# Nanobody variants against microsporidian RPABC1

The starting design is a 119-residue nanobody that sits with all three CDRs and part of its framework against RPABC1 from Microsporidia, a subunit shared by RNA polymerases I, II and III. All structures and binding effects here are inferred by computation, not measured.

Target: MDNAWHTTHLCRETVIEMLQDRGYISNRTTKSLSLQEFMHEYSNALQDRSTIKMLVLHSKTNEQLVCHFFDEAKVGLKALKLTIEGILSQKIENVVLVCKEGLSPAGAKFVAEFKNVEVFKEKELLFNVTKHMLVPKHRILEYEEKCKLLECRRIKESQLPRMLITDRIARHFGAKRGDVFEIVRSSETAGESLYYRIVV

Starting design: QLQLVESGGGLVQPGGSLRLSCEASGFSISVYNMGWYRQAPGKQRELVAFIRIYGNTNYADSVKGRFTISRDNAKNTVYLQMNSLRPEDTAIYYCAALSRGSEYTPDYWGKGTPVTVSS

Here is the predicted structure of the unmutated complex.
Amino acid sequence: MDNAWHTTHLCRETVIEMLQDRGYISNRTTKSLSLQEFMHEYSNALQDRSTIKMLVLHSKTNEQLVCHFFDEAKVGLKALKLTIEGILSQKIENVVLVCKEGLSPAGAKFVAEFKNVEVFKEKELLFNVTKHMLVPKHRILEYEEKCKLLECRRIKESQLPRMLITDRIARHFGAKRGDVFEIVRSSETAGESLYYRIVV
Amino acid sequence: QLQLVESGGGLVQPGGSLRLSCEASGFSISVYNMGWYRQAPGKQRELVAFIRIYGNTNYADSVKGRFTISRDNAKNTVYLQMNSLRPEDTAIYYCAALSRGSEYTPDYWGKGTPVTVSS
Repeated sequence: MDNAWHTTHLCRETVIEMLQDRGYISNRTTKSLSLQEFMHEYSNALQDRSTIKMLVLHSKTNEQLVCHFFDEAKVGLKALKLTIEGILSQKIENVVLVCKEGLSPAGAKFVAEFKNVEVFKEKELLFNVTKHMLVPKHRILEYEEKCKLLECRRIKESQLPRMLITDRIARHFGAKRGDVFEIVRSSETAGESLYYRIVV
Repeated sequence: QLQLVESGGGLVQPGGSLRLSCEASGFSISVYNMGWYRQAPGKQRELVAFIRIYGNTNYADSVKGRFTISRDNAKNTVYLQMNSLRPEDTAIYYCAALSRGSEYTPDYWGKGTPVTVSS
């Protein structure tokens, strides 16, 4: 009981931070809460995780995103179709799905057909990976910034250091192949240094 | 194999019109934002027109009121109607599919179709 509340709360808080880092505007559904506040406001969350659904707008693009939490330990095709089709019928452009343990094989195959649907397991959301003390600050360059970087340095994409699309940082930002991260590393002697990696 | 193929480019006089088409194969455009970009000699590719999955459009300031992007999901095709063409519109025009907003790198590019506006 207590572990389930704690786990659900931690995942929710991590998703809130992830959406903020992606540029989504905070609202009532993404209000950061203490554990006690969360239990009070979302008293049915352990019985029906759809009640903690988040709906947000992107500050620059005005695209909508829904984050949906599933009850099932392993989510099957029927539940996935119902949920995704329901979200898309509302003309929502982006979907983040949170499952306790994962998707069935058929469910995973279905989700893979959608470029705008992401899946996270609870274990992946217990803490915000970008706040680890050894992780420097990251951001995805806009397309124009990427083009200017390559032009100014007179380099091709193939000459940039690489980062896997499966990297936990890349997943936090929802990165796609071809995105370039700007990474700010600090040192006591040199101040701040900028590094770039291309997602592959 | 996923592919975007542009057509409809060519030589046109100032003030003229062209309609570009981009047909997708190997995937459905219904789940992508679509964009037209252009690249003039010696310049970087720039966004010209953008249409979201559900039909909202955005345009570069230089083409507002002259260009119209549209999509026909049933034909798996996106269009760019270019009116009142100017010599400054001369470029190779590329179709792109985007899973995200227009500020990010597109997922797929077409091969391009040249447009020359000259008397």

Numbering is sequential along each chain and follows no antibody scheme. The binder's Arg52 and Arg100 form salt bridges with target Glu93 and Asp179, respectively. Binder Tyr37, Thr105, Pro106 and Trp109 gather around target Tyr143, whose backbone hydrogen-bonds to that of binder Glu103. Each design is made from, and compared with, the best so far, called the current lead.

## 1. G101R/D107T

G101R/D107T is predicted to impair binding. In CDR3, Gly101 only brushes target Thr61 and Glu63, and Asp107 grazes target Lys176. The variant has no reliable pose, and these faint contacts do not explain the loss.

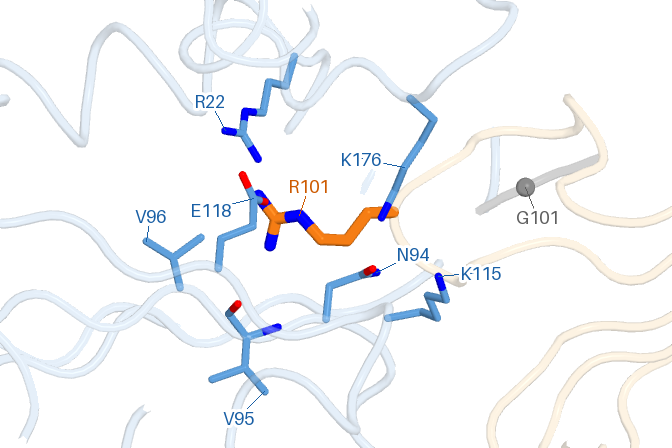
G101R overlaid on the earlier pose, with the old residue gray, the new one orange and target residues, including Asn94, Lys115 and Lys176, blue. These views use one predicted model apiece and draw its polar contacts as dashes; the description keeps to bonds found in a majority of the models.

## 2. Y54W/Y104M

Y54W/Y104M is predicted to be harmless but brings no gain, so the current lead stays. Trp54 keeps target Lys91 while giving up tyrosine's contact with Glu93 and hydrogen bond to the Leu88 backbone. Met104 rests against target Ile140, as Tyr104 does.

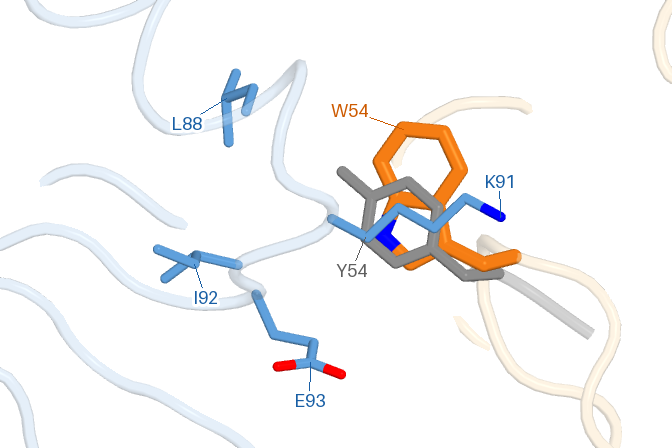
Y54W beside target Leu88, Lys91 and Glu93.

## 3. N33D

N33D is predicted to destabilize the complex. Asn33 in CDR1 hydrogen-bonds to target Glu63. The variant's placement is uncertain, but aspartate would replace a hydrogen-bond donor with a negative charge that probably repels the glutamate.

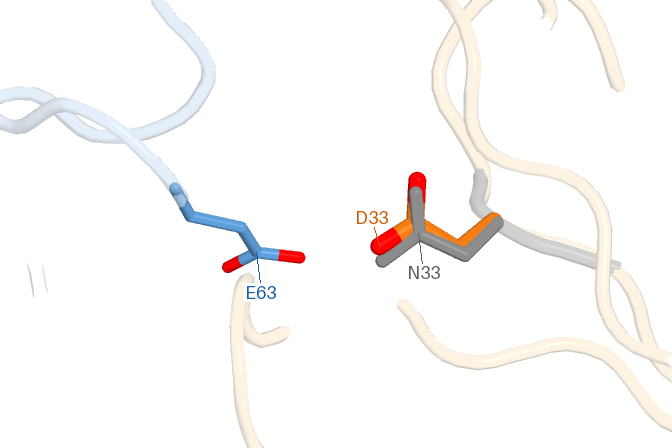
N33D overlaid on the earlier pose beside target Glu63.

## 4. Y108D

Y108D gives a predicted loss. Tyr108 in CDR3 only skims target Lys115, too little to explain the result. Although aspartate could in principle pair with that lysine, no dependable binding mode emerges.

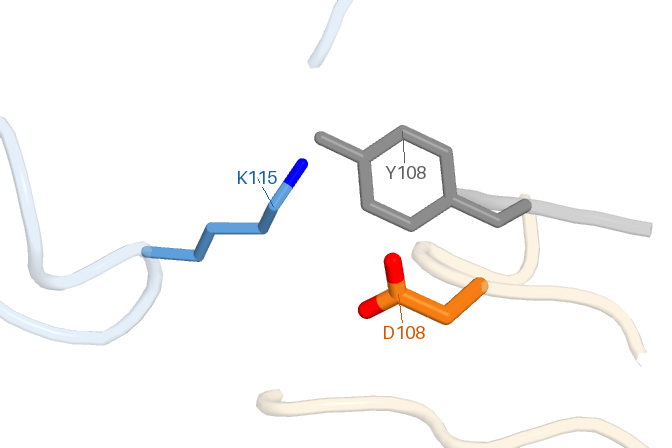
Y108D near target Lys115.

## 5. G101N/T105D

Together, G101N/T105D are predicted to be harmful. The swaps remove a flexible CDR3 glycine and the threonine lying against target Tyr143. Restricted loop geometry or a new charge near target Asp179 could be responsible, but the new contacts are unresolved.

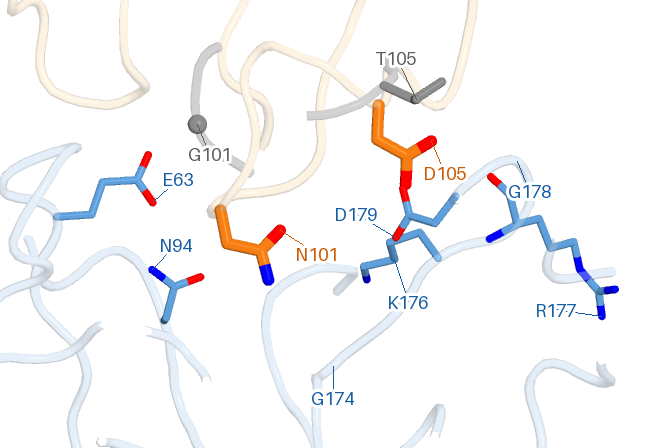
G101N/T105D overlaid on the earlier pose near target Glu63, Lys176 and Asp179.

## 6. R52H/T105W

R52H/T105W is predicted to impair binding. Besides its salt bridge, Arg52 in CDR2 hydrogen-bonds to the target backbone at Thr61 and Asn62. Histidine, shorter and mostly neutral, is unlikely to do both, while Trp105 may crowd target Tyr143. The pose is uncertain, and neither swap is isolated.

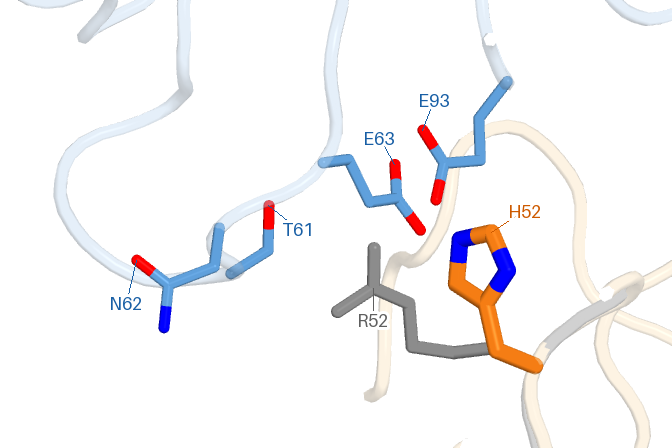
R52H overlaid on the earlier pose near target Thr61, Asn62 and Glu93.

## 7. R100L

A predicted loss follows R100L. Arg100 in CDR3 lies along target Lys176 and pairs with Asp179. Leucine cannot form that salt bridge, which may be why the design finds no convincing pose.

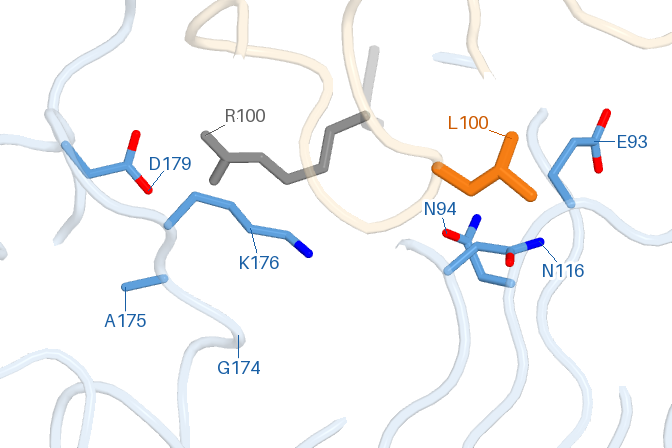
R100L overlaid on the earlier pose near target Lys176 and Asp179.

## 8. E103Y/T105N

E103Y/T105N is predicted to be about neutral and is not retained. Tyr103 preserves the backbone bond to target Tyr143 and reaches Lys60. Asn105 trades packing on target Tyr143 for a hydrogen bond to Lys146 and contact with Gly178, while the binder's Gly101 backbone bonds to target Glu63. The added contacts bring no net benefit.

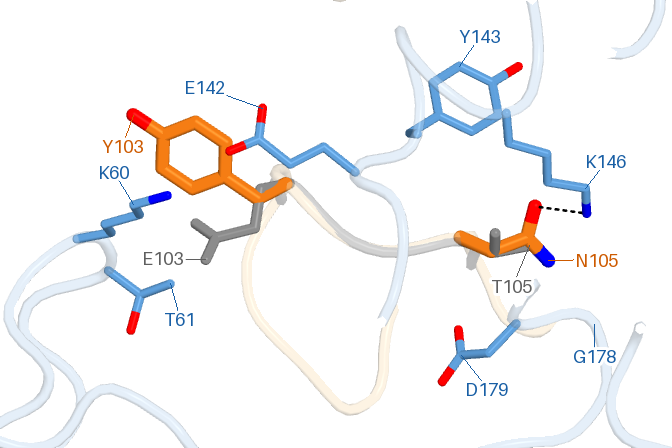
E103Y/T105N among target Lys60, Tyr143, Lys146 and Gly178.

## 9. R100L/P106L

R100L/P106L is predicted to destabilize the complex. It removes both the salt bridge to target Asp179 and the proline resting on target Tyr143, leaving the placement unclear. Since R100L alone is unfavorable, the effect of P106L is unknown.

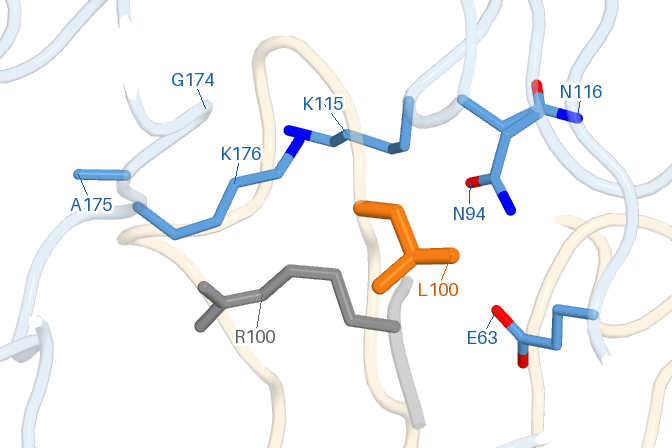
R100L overlaid on the earlier pose near target Asn94, Gly174 and Lys176.

## 10. Y54F/E103Y

Y54F/E103Y is predicted to improve binding and becomes the current lead. Phe54 loses the hydrogen bond to target Leu88 but packs against Leu88, Lys91 and Glu93. Tyr103 keeps its backbone bond, adds contact with target Lys60 and Thr61, and removes a negative charge beside target Glu142. That may relieve repulsion, but E103Y also appears in the neutral design 8, so neither swap can take sole credit.

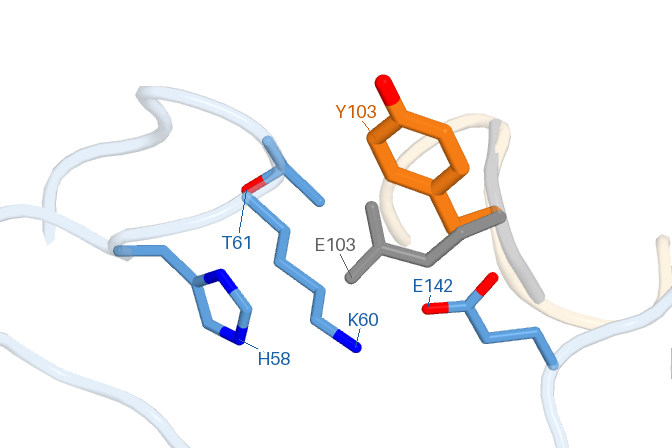
E103Y beside target Lys60, Thr61 and Glu142.

## 11. R52E

R52E produces a large predicted loss. Arg52 lies against target Glu63 and pairs with Glu93. The variant cannot be placed reliably, plausibly because both target glutamates repel the reversed charge.

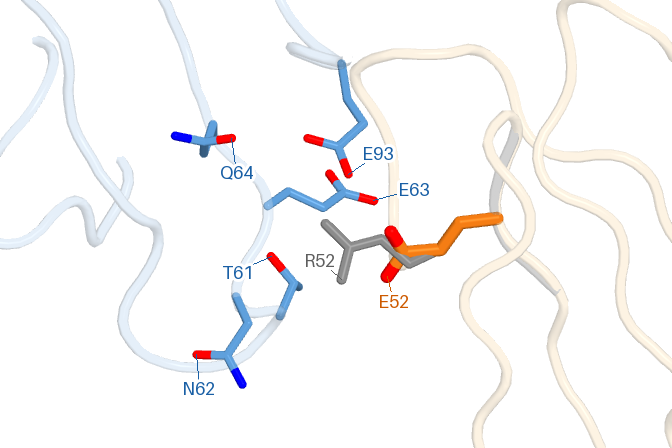
R52E overlaid on the earlier pose near target Glu63 and Glu93.

## 12. R52T

R52T is predicted to be harmful. Thr52 makes no lasting contact with the target, forfeiting Glu63 and Glu93. The milder penalty relative to R52E suggests that losing arginine is costly and adding an acid costs more.

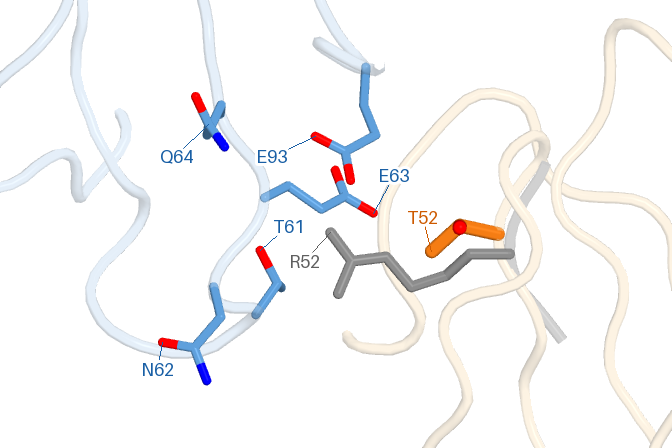
R52T near target Glu63 and Glu93.

## 13. N33Y/R100E

N33Y/R100E is predicted to impair binding severely. Asn33, now only grazing target Glu63, becomes a bulky ring, and the arginine paired with target Asp179 becomes an acid. Repulsion is a plausible contributor, although the swaps are not separated and the pose is unresolved.

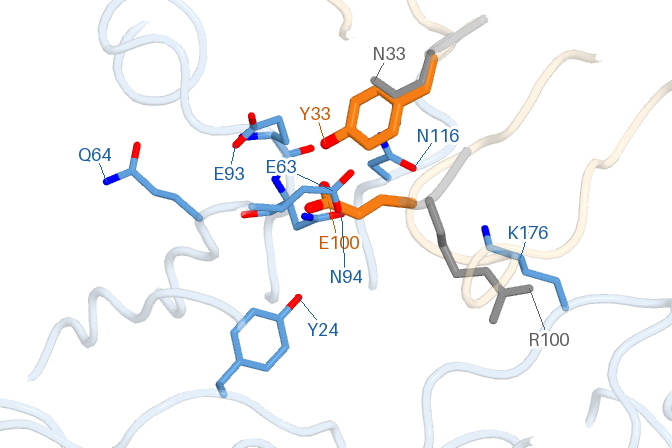
N33Y/R100E overlaid on the earlier pose near target Glu63, Asn94 and Lys176.

## 14. Y104S

Y104S is predicted to be helpful and joins the current lead. Tyr104 in CDR3 leans on target Ile140, whereas serine merely brushes target Tyr143. The contacts do not explain the gain, though a small residue might let the loop settle more easily.

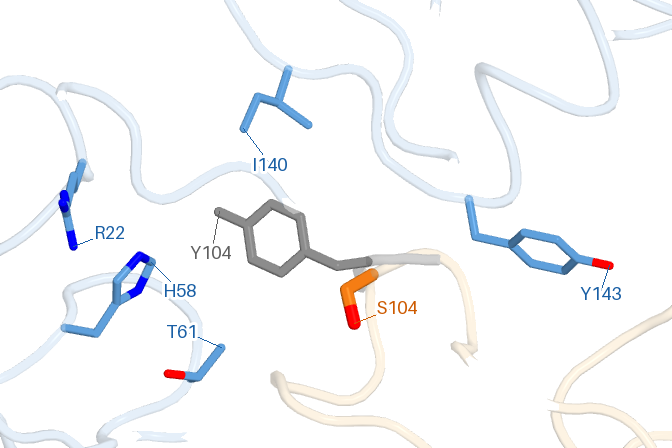
Y104S near target Ile140 and Tyr143.

## 15. S99P/S104M

S99P/S104M is predicted to destabilize the complex strongly. Pro99 presses on target Lys176, while binder Arg100 loses both Lys176 and the Asp179 salt bridge, and binder Tyr37 leaves target Tyr143. Met104, like serine, hardly reaches that tyrosine. New contacts from binder Asn33, Tyr103 and Thr105 to target Glu63, Ile140 and Asp179, respectively, do not compensate. Proline may reshape CDR3, but it is not tested alone.

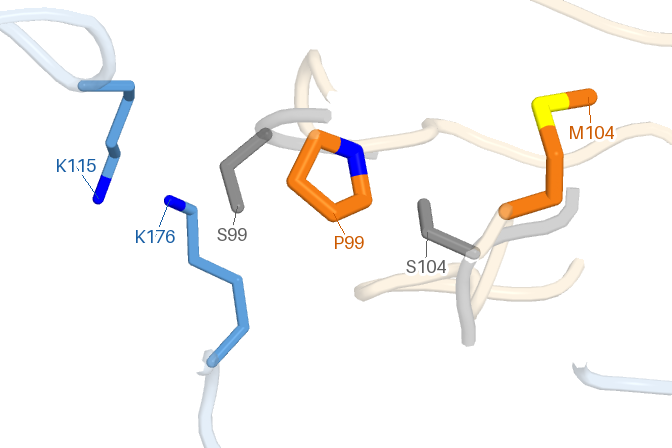
S99P/S104M with target Lys115 and Lys176.

## 16. Y32E/R52E

For Y32E/R52E, the predicted loss is large. CDR1 loses the ring resting on target Lys115, and binder position 52 again brings an acid toward target Glu63 and Glu93. No trustworthy pose results. R52E is already very damaging alone, so little can be inferred about Y32E.

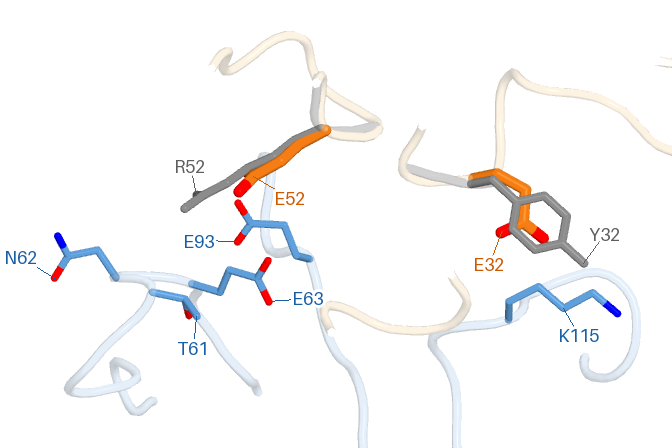
Y32E/R52E overlaid on the earlier pose near target Glu63, Glu93 and Lys115.

## 17. F54L/R100K

F54L/R100K is predicted to be very harmful. Leucine replaces the ring against target Leu88, Lys91 and Glu93. Lysine keeps the positive charge but lacks arginine's forked hydrogen-bonding group for target Asp179. Placement is uncertain, but shape seems to matter at one or both positions.

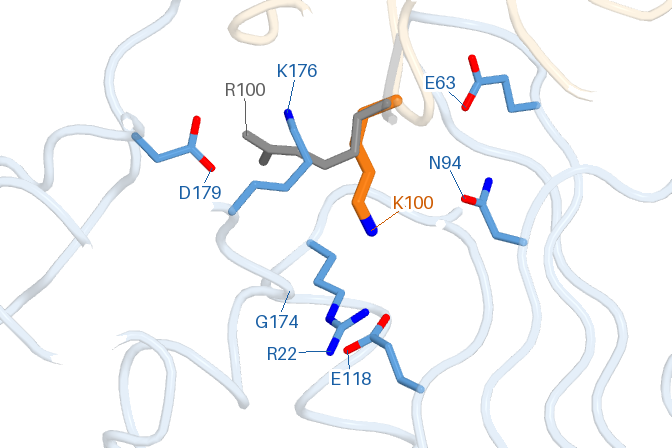
R100K near target Lys176 and Asp179.

## 18. I53R/S102I

I53R/S102I yields a predicted gain, and both swaps are kept. Neither original residue contacts the target consistently. Arg53 now grazes target Leu88 and Asn116, and Ile102 packs against target Thr61. Binder Asn33 regains its hydrogen bond to target Glu63, and Arg52 shifts its bond from the backbone of target Thr61 to that of Asn62. Added nonpolar packing may contribute, though either swap could drive the gain.

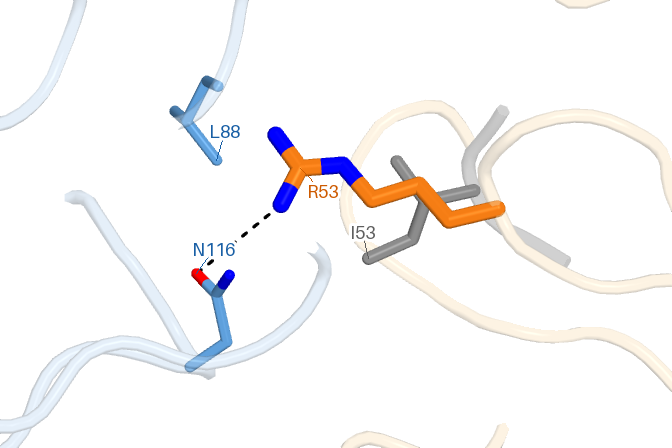
I53R near target Leu88 and Asn116.

## What the target wants from a binder

Design 18 is the best overall. It carries I53R/Y54F/S102I/E103Y/Y104S, has a confidently modelled interface and shows a large predicted gain over the start.

Final design: QLQLVESGGGLVQPGGSLRLSCEASGFSISVYNMGWYRQAPGKQRELVAFIRRFGNTNYADSVKGRFTISRDNAKNTVYLQMNSLRPEDTAIYYCAALSRGIYSTPDYWGKGTPVTVSS

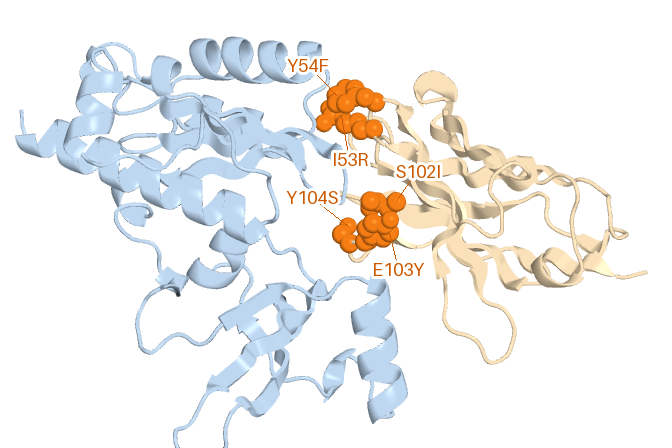
The final complex, with the target pale blue, the binder pale orange and side chains that differ from the start as orange spheres.

The predictions most clearly favor arginine at binder positions 52 and 100, paired with target Glu93 and Asp179. They also favor the neutral donor Asn33 over aspartate opposite target Glu63. The best design keeps Tyr37, Thr105, Pro106 and Trp109 around target Tyr143, Tyr32 on target Lys115, and framework Gln44 bonded to target Cys147 and Glu151, although none of these is tested alone.

Elsewhere on the binder, the predictions favor a small serine over tyrosine at 104. With support only from paired swaps, they also favor aromatic rings at 54 and 103, against target Lys91 and Glu142, and Arg53 together with a nonpolar Ile102 on target Thr61.

They disfavor acids at binder positions 33, 52 and 108, and every tested design that replaces Arg52 or Arg100. Replacing Gly101 or adding proline at 99 also warrants caution, since each appears only in pairs with predicted losses.